YheE is a small protein from bacteria of the family Bacillaceae.

Target sequence: MFSHFQYKSVGLKARKPKWEISFFYQGSYYRALYLHDGQFDWFEPAPPESEQEKLQSQIHELMLFHVYEK

Its binding site brings together strands, loops and a helical stretch near the C-terminus. The binder is a nanobody, which reaches this surface mainly through its three CDR loops.

Starting nanobody: EVQLVESGGGTVQPGGSLRLSCEVSGTTRPIVVMGWDRQAPGKQRELVATIFNDGRIDYADSVKGRFAISRDKDKNTVYLEMNNLKPEDTAVYYCDVFLFDRGRFRLDDSWGQGTQVTVSS

At the outset, CDR3 lies across target P17, W19 and H36 and extends to the helical residues H60, L64, Y68 and E69. CDR1 also touches target P17, W19 and Y68, while CDR2 meets S9, L12, W19 and V67. All structures and binding effects described here come from computation, not from experiment. Each candidate is built on the working design, the best one so far, and is compared with it.

## Candidate 1: F98T+F105L

Together, these CDR3 substitutions are predicted to diminish binding sharply. In the starting nanobody, F98 rests against target K16 and P17, and F105 against target H60, L64 and Y68. With both rings replaced, the nanobody cannot be placed reliably. Lost packing surface is a plausible cause, though the two effects cannot be separated. The starting design stays.

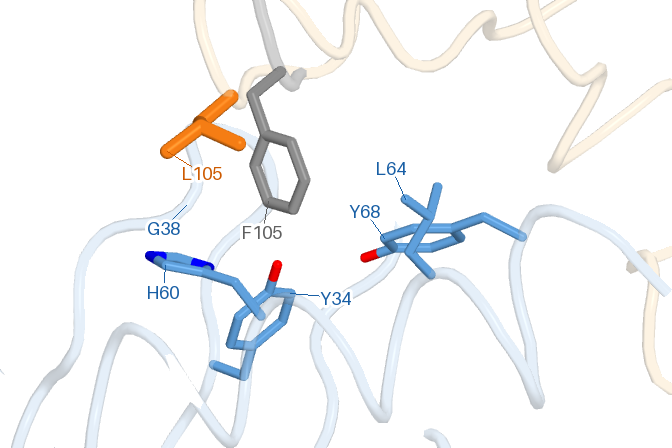
F105L near target H60, L64 and Y68, with the old side chain in gray, the new one in orange and target residues in blue. Each close-up shows one of several predicted models, with close polar atoms joined by dashes; only those that persist from model to model count as bonds in the text.

## Candidate 2: R56K

R56K leaves predicted binding about the same. The CDR2 arginine packs against target S9 and hydrogen-bonds to it, backbone included, whereas lysine only grazes it. Those bonds seem to add little, at least while the position keeps a long, positive side chain. With nothing gained, R56 remains.

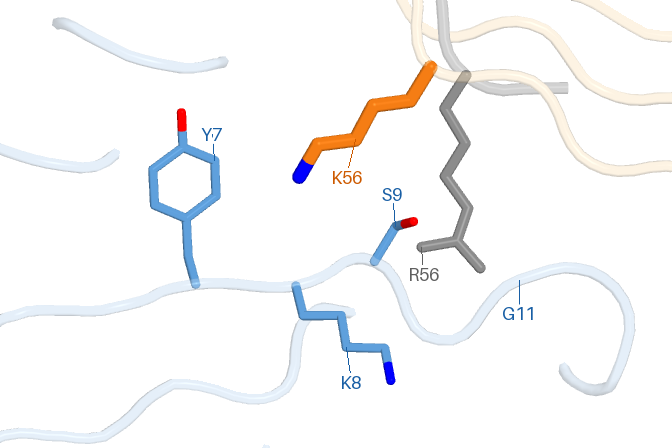
R56K beside target Y7, K8, S9 and G11.

## Candidate 3: F100K

F100K makes a far poorer predicted binder and is dropped. The CDR3 phenylalanine lies against target L64, Y68 and E69, and the lysine variant has no dependable bound structure. Lysine might seem a natural partner for E69, but it probably cannot replace a ring's broad contact with the leucine and tyrosine.

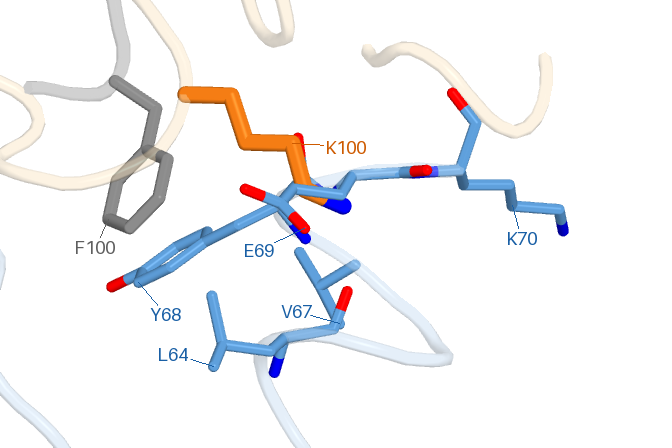
F100K laid onto the working design's pose, near target L64, Y68 and E69.

## Candidate 4: N53R

In CDR2, N53R is computed to be unfavorable. Asparagine hydrogen-bonds to the backbone of target V67, while the longer arginine bonds to the backbone of K70 instead. The trade may be poor because a flexible side chain gives up more freedom when pinned down. The working design keeps N53.

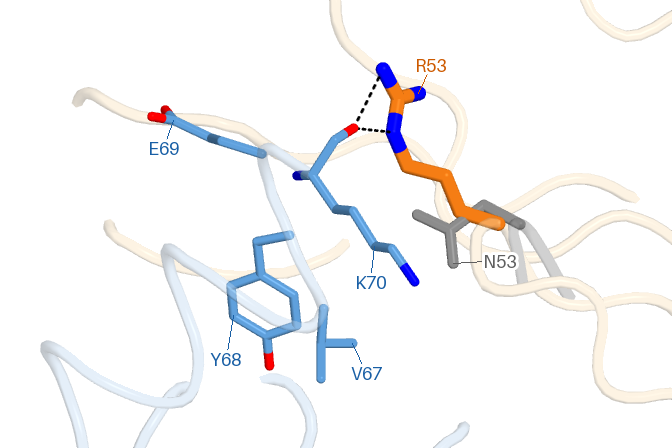
N53R alongside target V67, Y68, E69 and K70.

## Candidate 5: F98W

F98W is predicted to boost binding. Tryptophan keeps this CDR3 position's contacts with target K16 and P17 and also reaches H36. Elsewhere, nanobody F52 loses contact with target W19, and nanobody D109 loses its salt bridge to target K16. The larger ring's extra coverage appears to outweigh both losses, and W98 joins the working design.

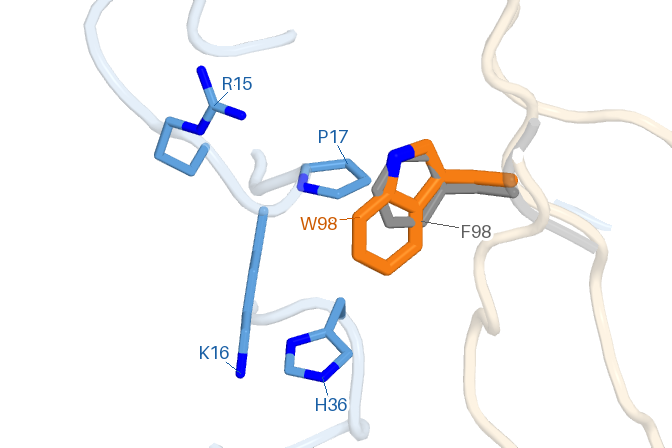
F98W among target R15, K16, P17 and H36.

## Candidate 6: R56S+F100Y

The R56S+F100Y pair underperforms in silico. In CDR2, serine barely reaches target S9 and loses arginine's bond to its backbone. In CDR3, tyrosine retains target L64 and Y68 but gives up E69, and nanobody R106 lets go of target H36.

There are gains too: nanobody F52 meets target W19, N53 bonds to the backbone of target Y68, and R102 touches target L64. These apparently fail to compensate. Neither substitution can be blamed alone, and neither is kept.

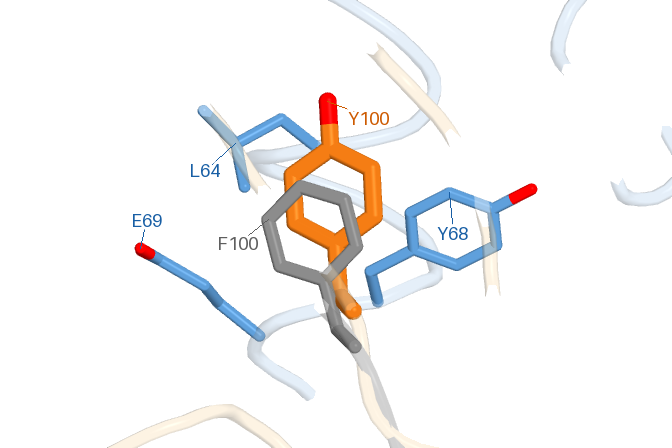
F100Y against target L64, Y68 and E69.

## Candidate 7: D58I

D58I is predicted to impair binding. In the working design, this CDR2 aspartate contacts target G11 and L12, but isoleucine touches only L12. A hydrophobic side chain next to a leucine sounds attractive, yet the branched shape may fit this loop less well. D58 stays.

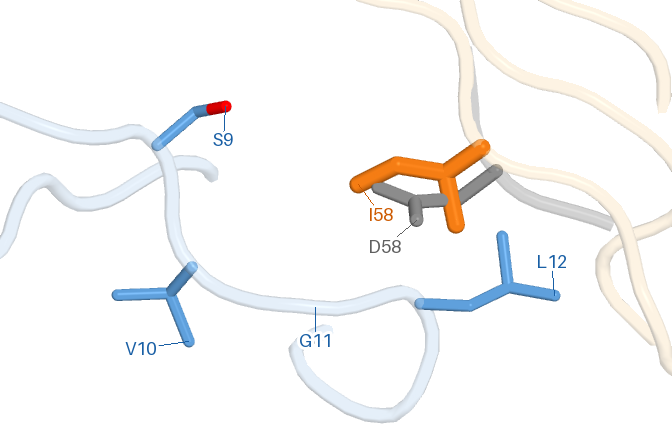
D58I next to target S9, V10, G11 and L12.

## Candidate 8: L107H

L107H is computed to be strongly unfavorable and is set aside. This CDR3 leucine nestles among target P17, W19, H36 and Y68, and its backbone hydrogen-bonds to the backbone of H36. Histidine yields no trustworthy pose. A flat, polar ring is probably a poor match for this largely nonpolar hollow.

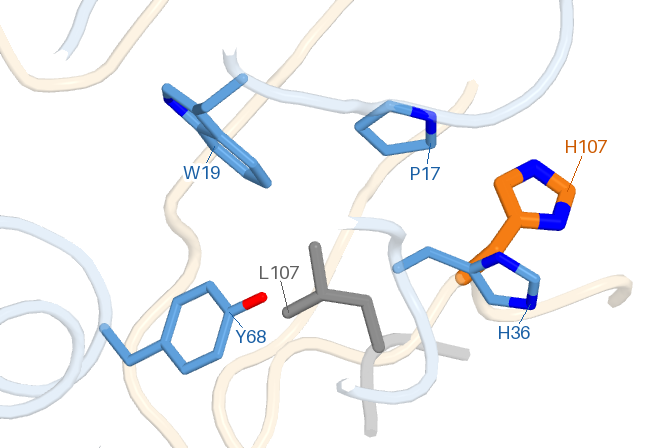
L107H overlaid on the working design's pose, with target P17, W19, H36 and Y68.

## Candidate 9: L107A

With L107A, the nanobody is a much poorer predicted binder, and its position on the target again becomes uncertain. Alanine is nonpolar and could in principle make the same backbone bond to target H36, but it is much smaller. The inference is that the space between target P17, W19 and Y68 needs filling. Leucine is retained.

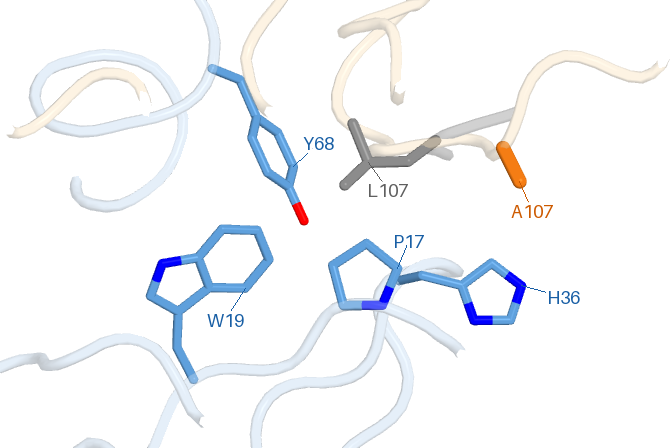
L107A placed on the working design's pose, amid target P17, W19, H36 and Y68.

## Candidate 10: F105W

F105W underperforms by a wide margin in silico. The working design's phenylalanine sits against target H60 and L64, whereas the tryptophan variant cannot be docked with confidence. The spot beside the helix may lack room for a double ring, although no reliable structure confirms that. F105 stays.

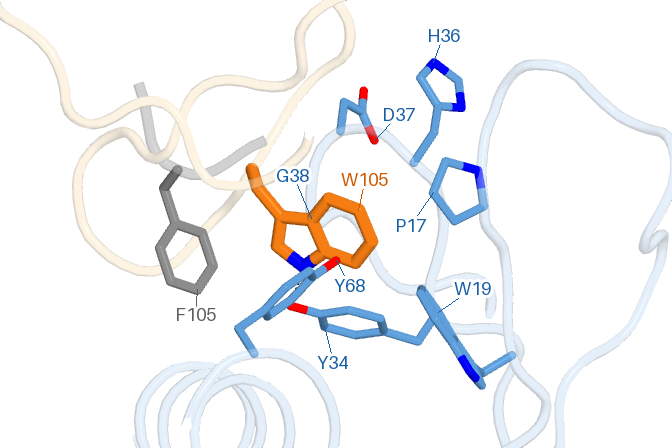
F105W with target W19, Y34, H36 and Y68 among the residues drawn.

## Candidate 11: F105L

On its own, F105L is predicted to diminish binding and is not kept. Leucine holds on to target L64 but loses H60, suggesting that it is too small to span both. Nanobody framework residue R45 also ends up near target R15, placing two positive charges together. The setback is milder than in candidate 1, which hints that F98T contributed there, though the two candidates were built on different working designs.

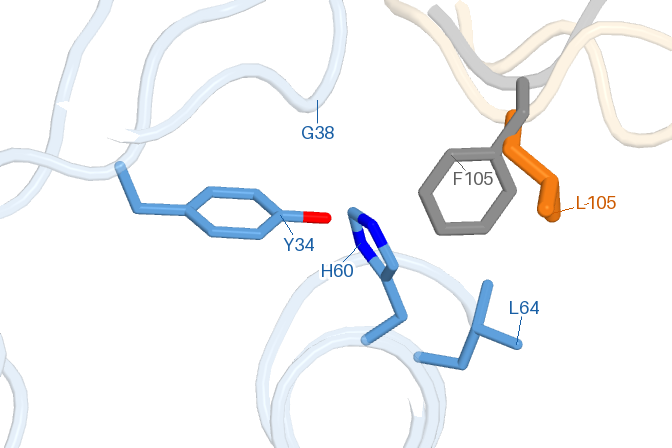
F105L near target Y34, G38, H60 and L64.

## Candidate 12: F52Q+D109E

F52Q+D109E is predicted to improve binding. In CDR2, phenylalanine was touching only target S9, while glutamine hydrogen-bonds to both S9 and W19. At CDR3 position 109, neither aspartate nor glutamate makes a lasting target contact. Nanobody R106 loses its packing against target H36 but keeps the hydrogen bond. The visible gains are at position 52, but the pairing prevents assigning credit. Both substitutions are carried forward.

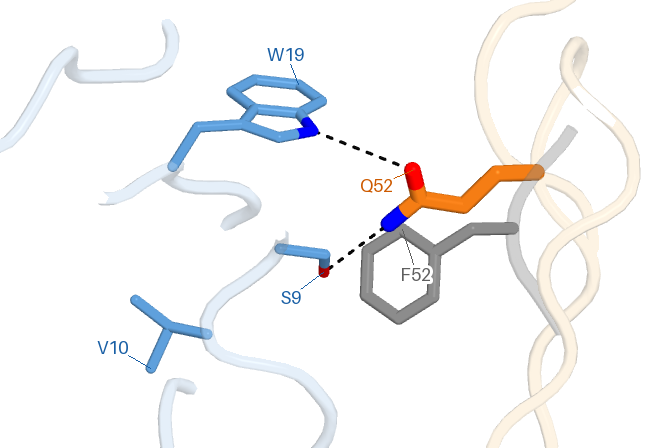
F52Q beside target S9, V10 and W19.

## Candidate 13: Q52N+R106H

Q52N+R106H gives a poorer predicted binder. Asparagine, one carbon shorter than glutamine, still bonds to target S9 but no longer to W19. In CDR3, histidine preserves arginine's contact with target D37 but not its hydrogen bond to H36. Either loss of reach could be responsible, and the working design is unchanged.

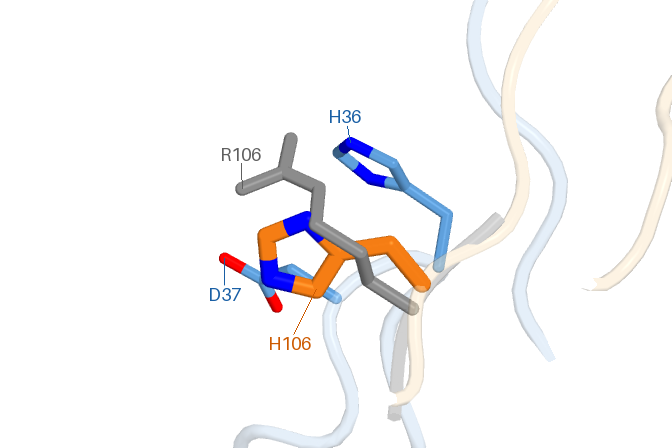
R106H next to target H36 and D37.

## Candidate 14: N53E+F105Y

Combining N53E and F105Y is predicted to impair binding severely. Nanobody N53 now bonds to the backbones of target V67 and K70, whereas glutamate only brushes V67. Unlike asparagine, its charged side chain cannot donate a hydrogen bond. Tyrosine at 105 keeps target L64 but loses H60, and nanobody Q52 loses its bond to target W19. The damage could come from either substitution or both, and both are discarded.

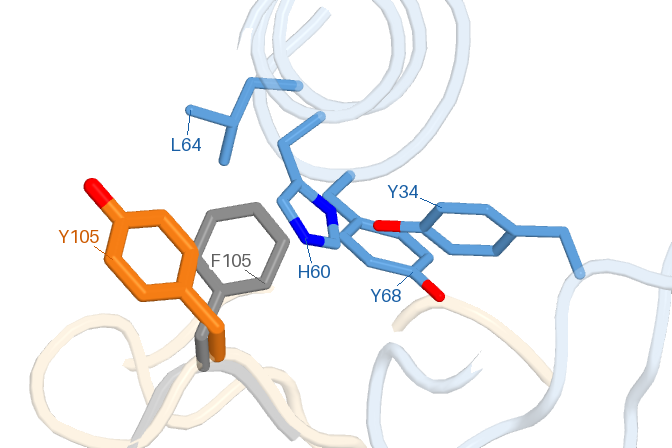
F105Y among target Y34, H60, L64 and Y68.

## Candidate 15: Q52I

Q52I outperforms the working design in silico and is adopted. Isoleucine gives up glutamine's hydrogen bonds to target S9 and W19 and packs against W19 instead, while V32 in CDR1 loses its own contact with that tryptophan. Polar groups must shed water to bond at an interface, so a compact nonpolar contact with the ring may be the better bargain.

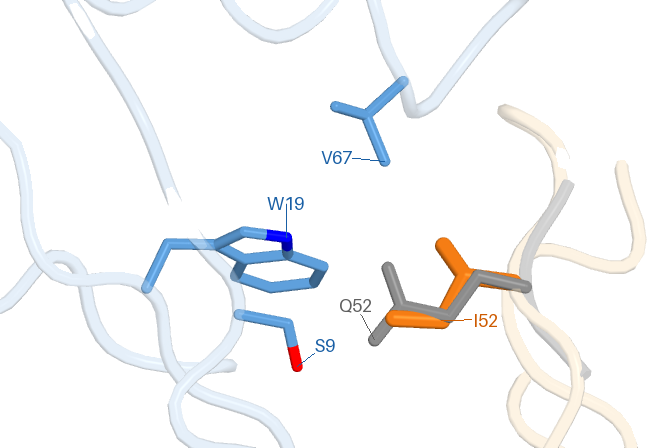
Q52I near target S9, W19 and V67.

## Candidate 16: L107N

L107N is computed to be highly unfavorable. Leucine's fit among target P17, W19, H36 and Y68 gives way to a complex with no well-defined arrangement. Asparagine is close to leucine in shape but polar, so alongside histidine and alanine it suggests that both bulk and hydrophobicity matter here. L107 remains.

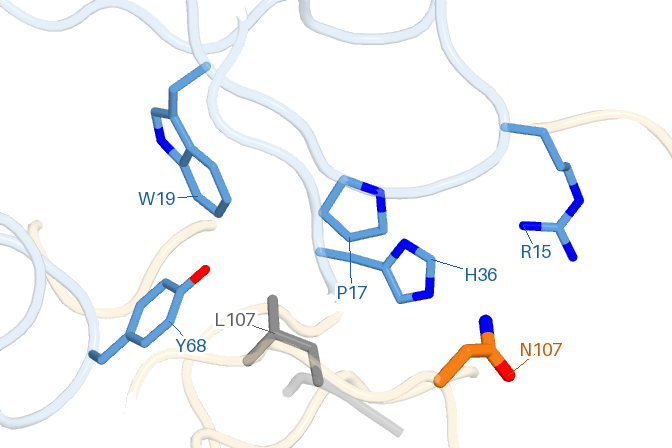
L107N superimposed on the working design's pose, with target P17, W19, H36 and Y68.

## The resulting design

The best design overall is candidate 15, which carries F52I+F98W+D109E relative to the start. It is a far better predicted binder than the starting nanobody, and its interface is modelled with confidence.

Final sequence: EVQLVESGGGTVQPGGSLRLSCEVSGTTRPIVVMGWDRQAPGKQRELVATIINDGRIDYADSVKGRFAISRDKDKNTVYLEMNNLKPEDTAVYYCDVWLFDRGRFRLDESWGQGTQVTVSS

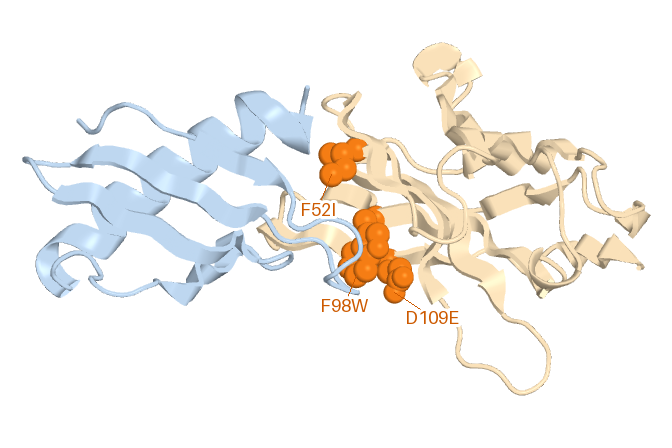
The final complex, with the target in pale blue, the nanobody in pale orange and the side chains of F52I, F98W and D109E as orange spheres.

## What YheE wants from a binder

The predictions favor a hydrophobic CDR3 with closely matched side chains. That means leucine at 107, between target P17, W19, H36 and Y68, and phenylalanines at 100 and 105, against the helical surface around target L64. Position 98 benefits from tryptophan, which spans target K16, P17 and H36, but the same enlargement fares badly at 105.

In CDR2, they favor isoleucine at 52 against target W19, asparagine at 53 for bonding to the target backbone, and aspartate over isoleucine at 58. Position 56 accepts arginine or lysine.

Polar contacts surround this core. Nanobody R102 pairs with target E69, R106 bonds to target H36, and the nanobody's D37 and D96 form salt bridges with target R15. None of these was tested alone, nor was D109E, so their individual value is uncertain.

The changes to avoid, according to the predictions, are small or polar residues at 107, lysine at 100, a larger or smaller side chain at 105, and a long, charged one at 53.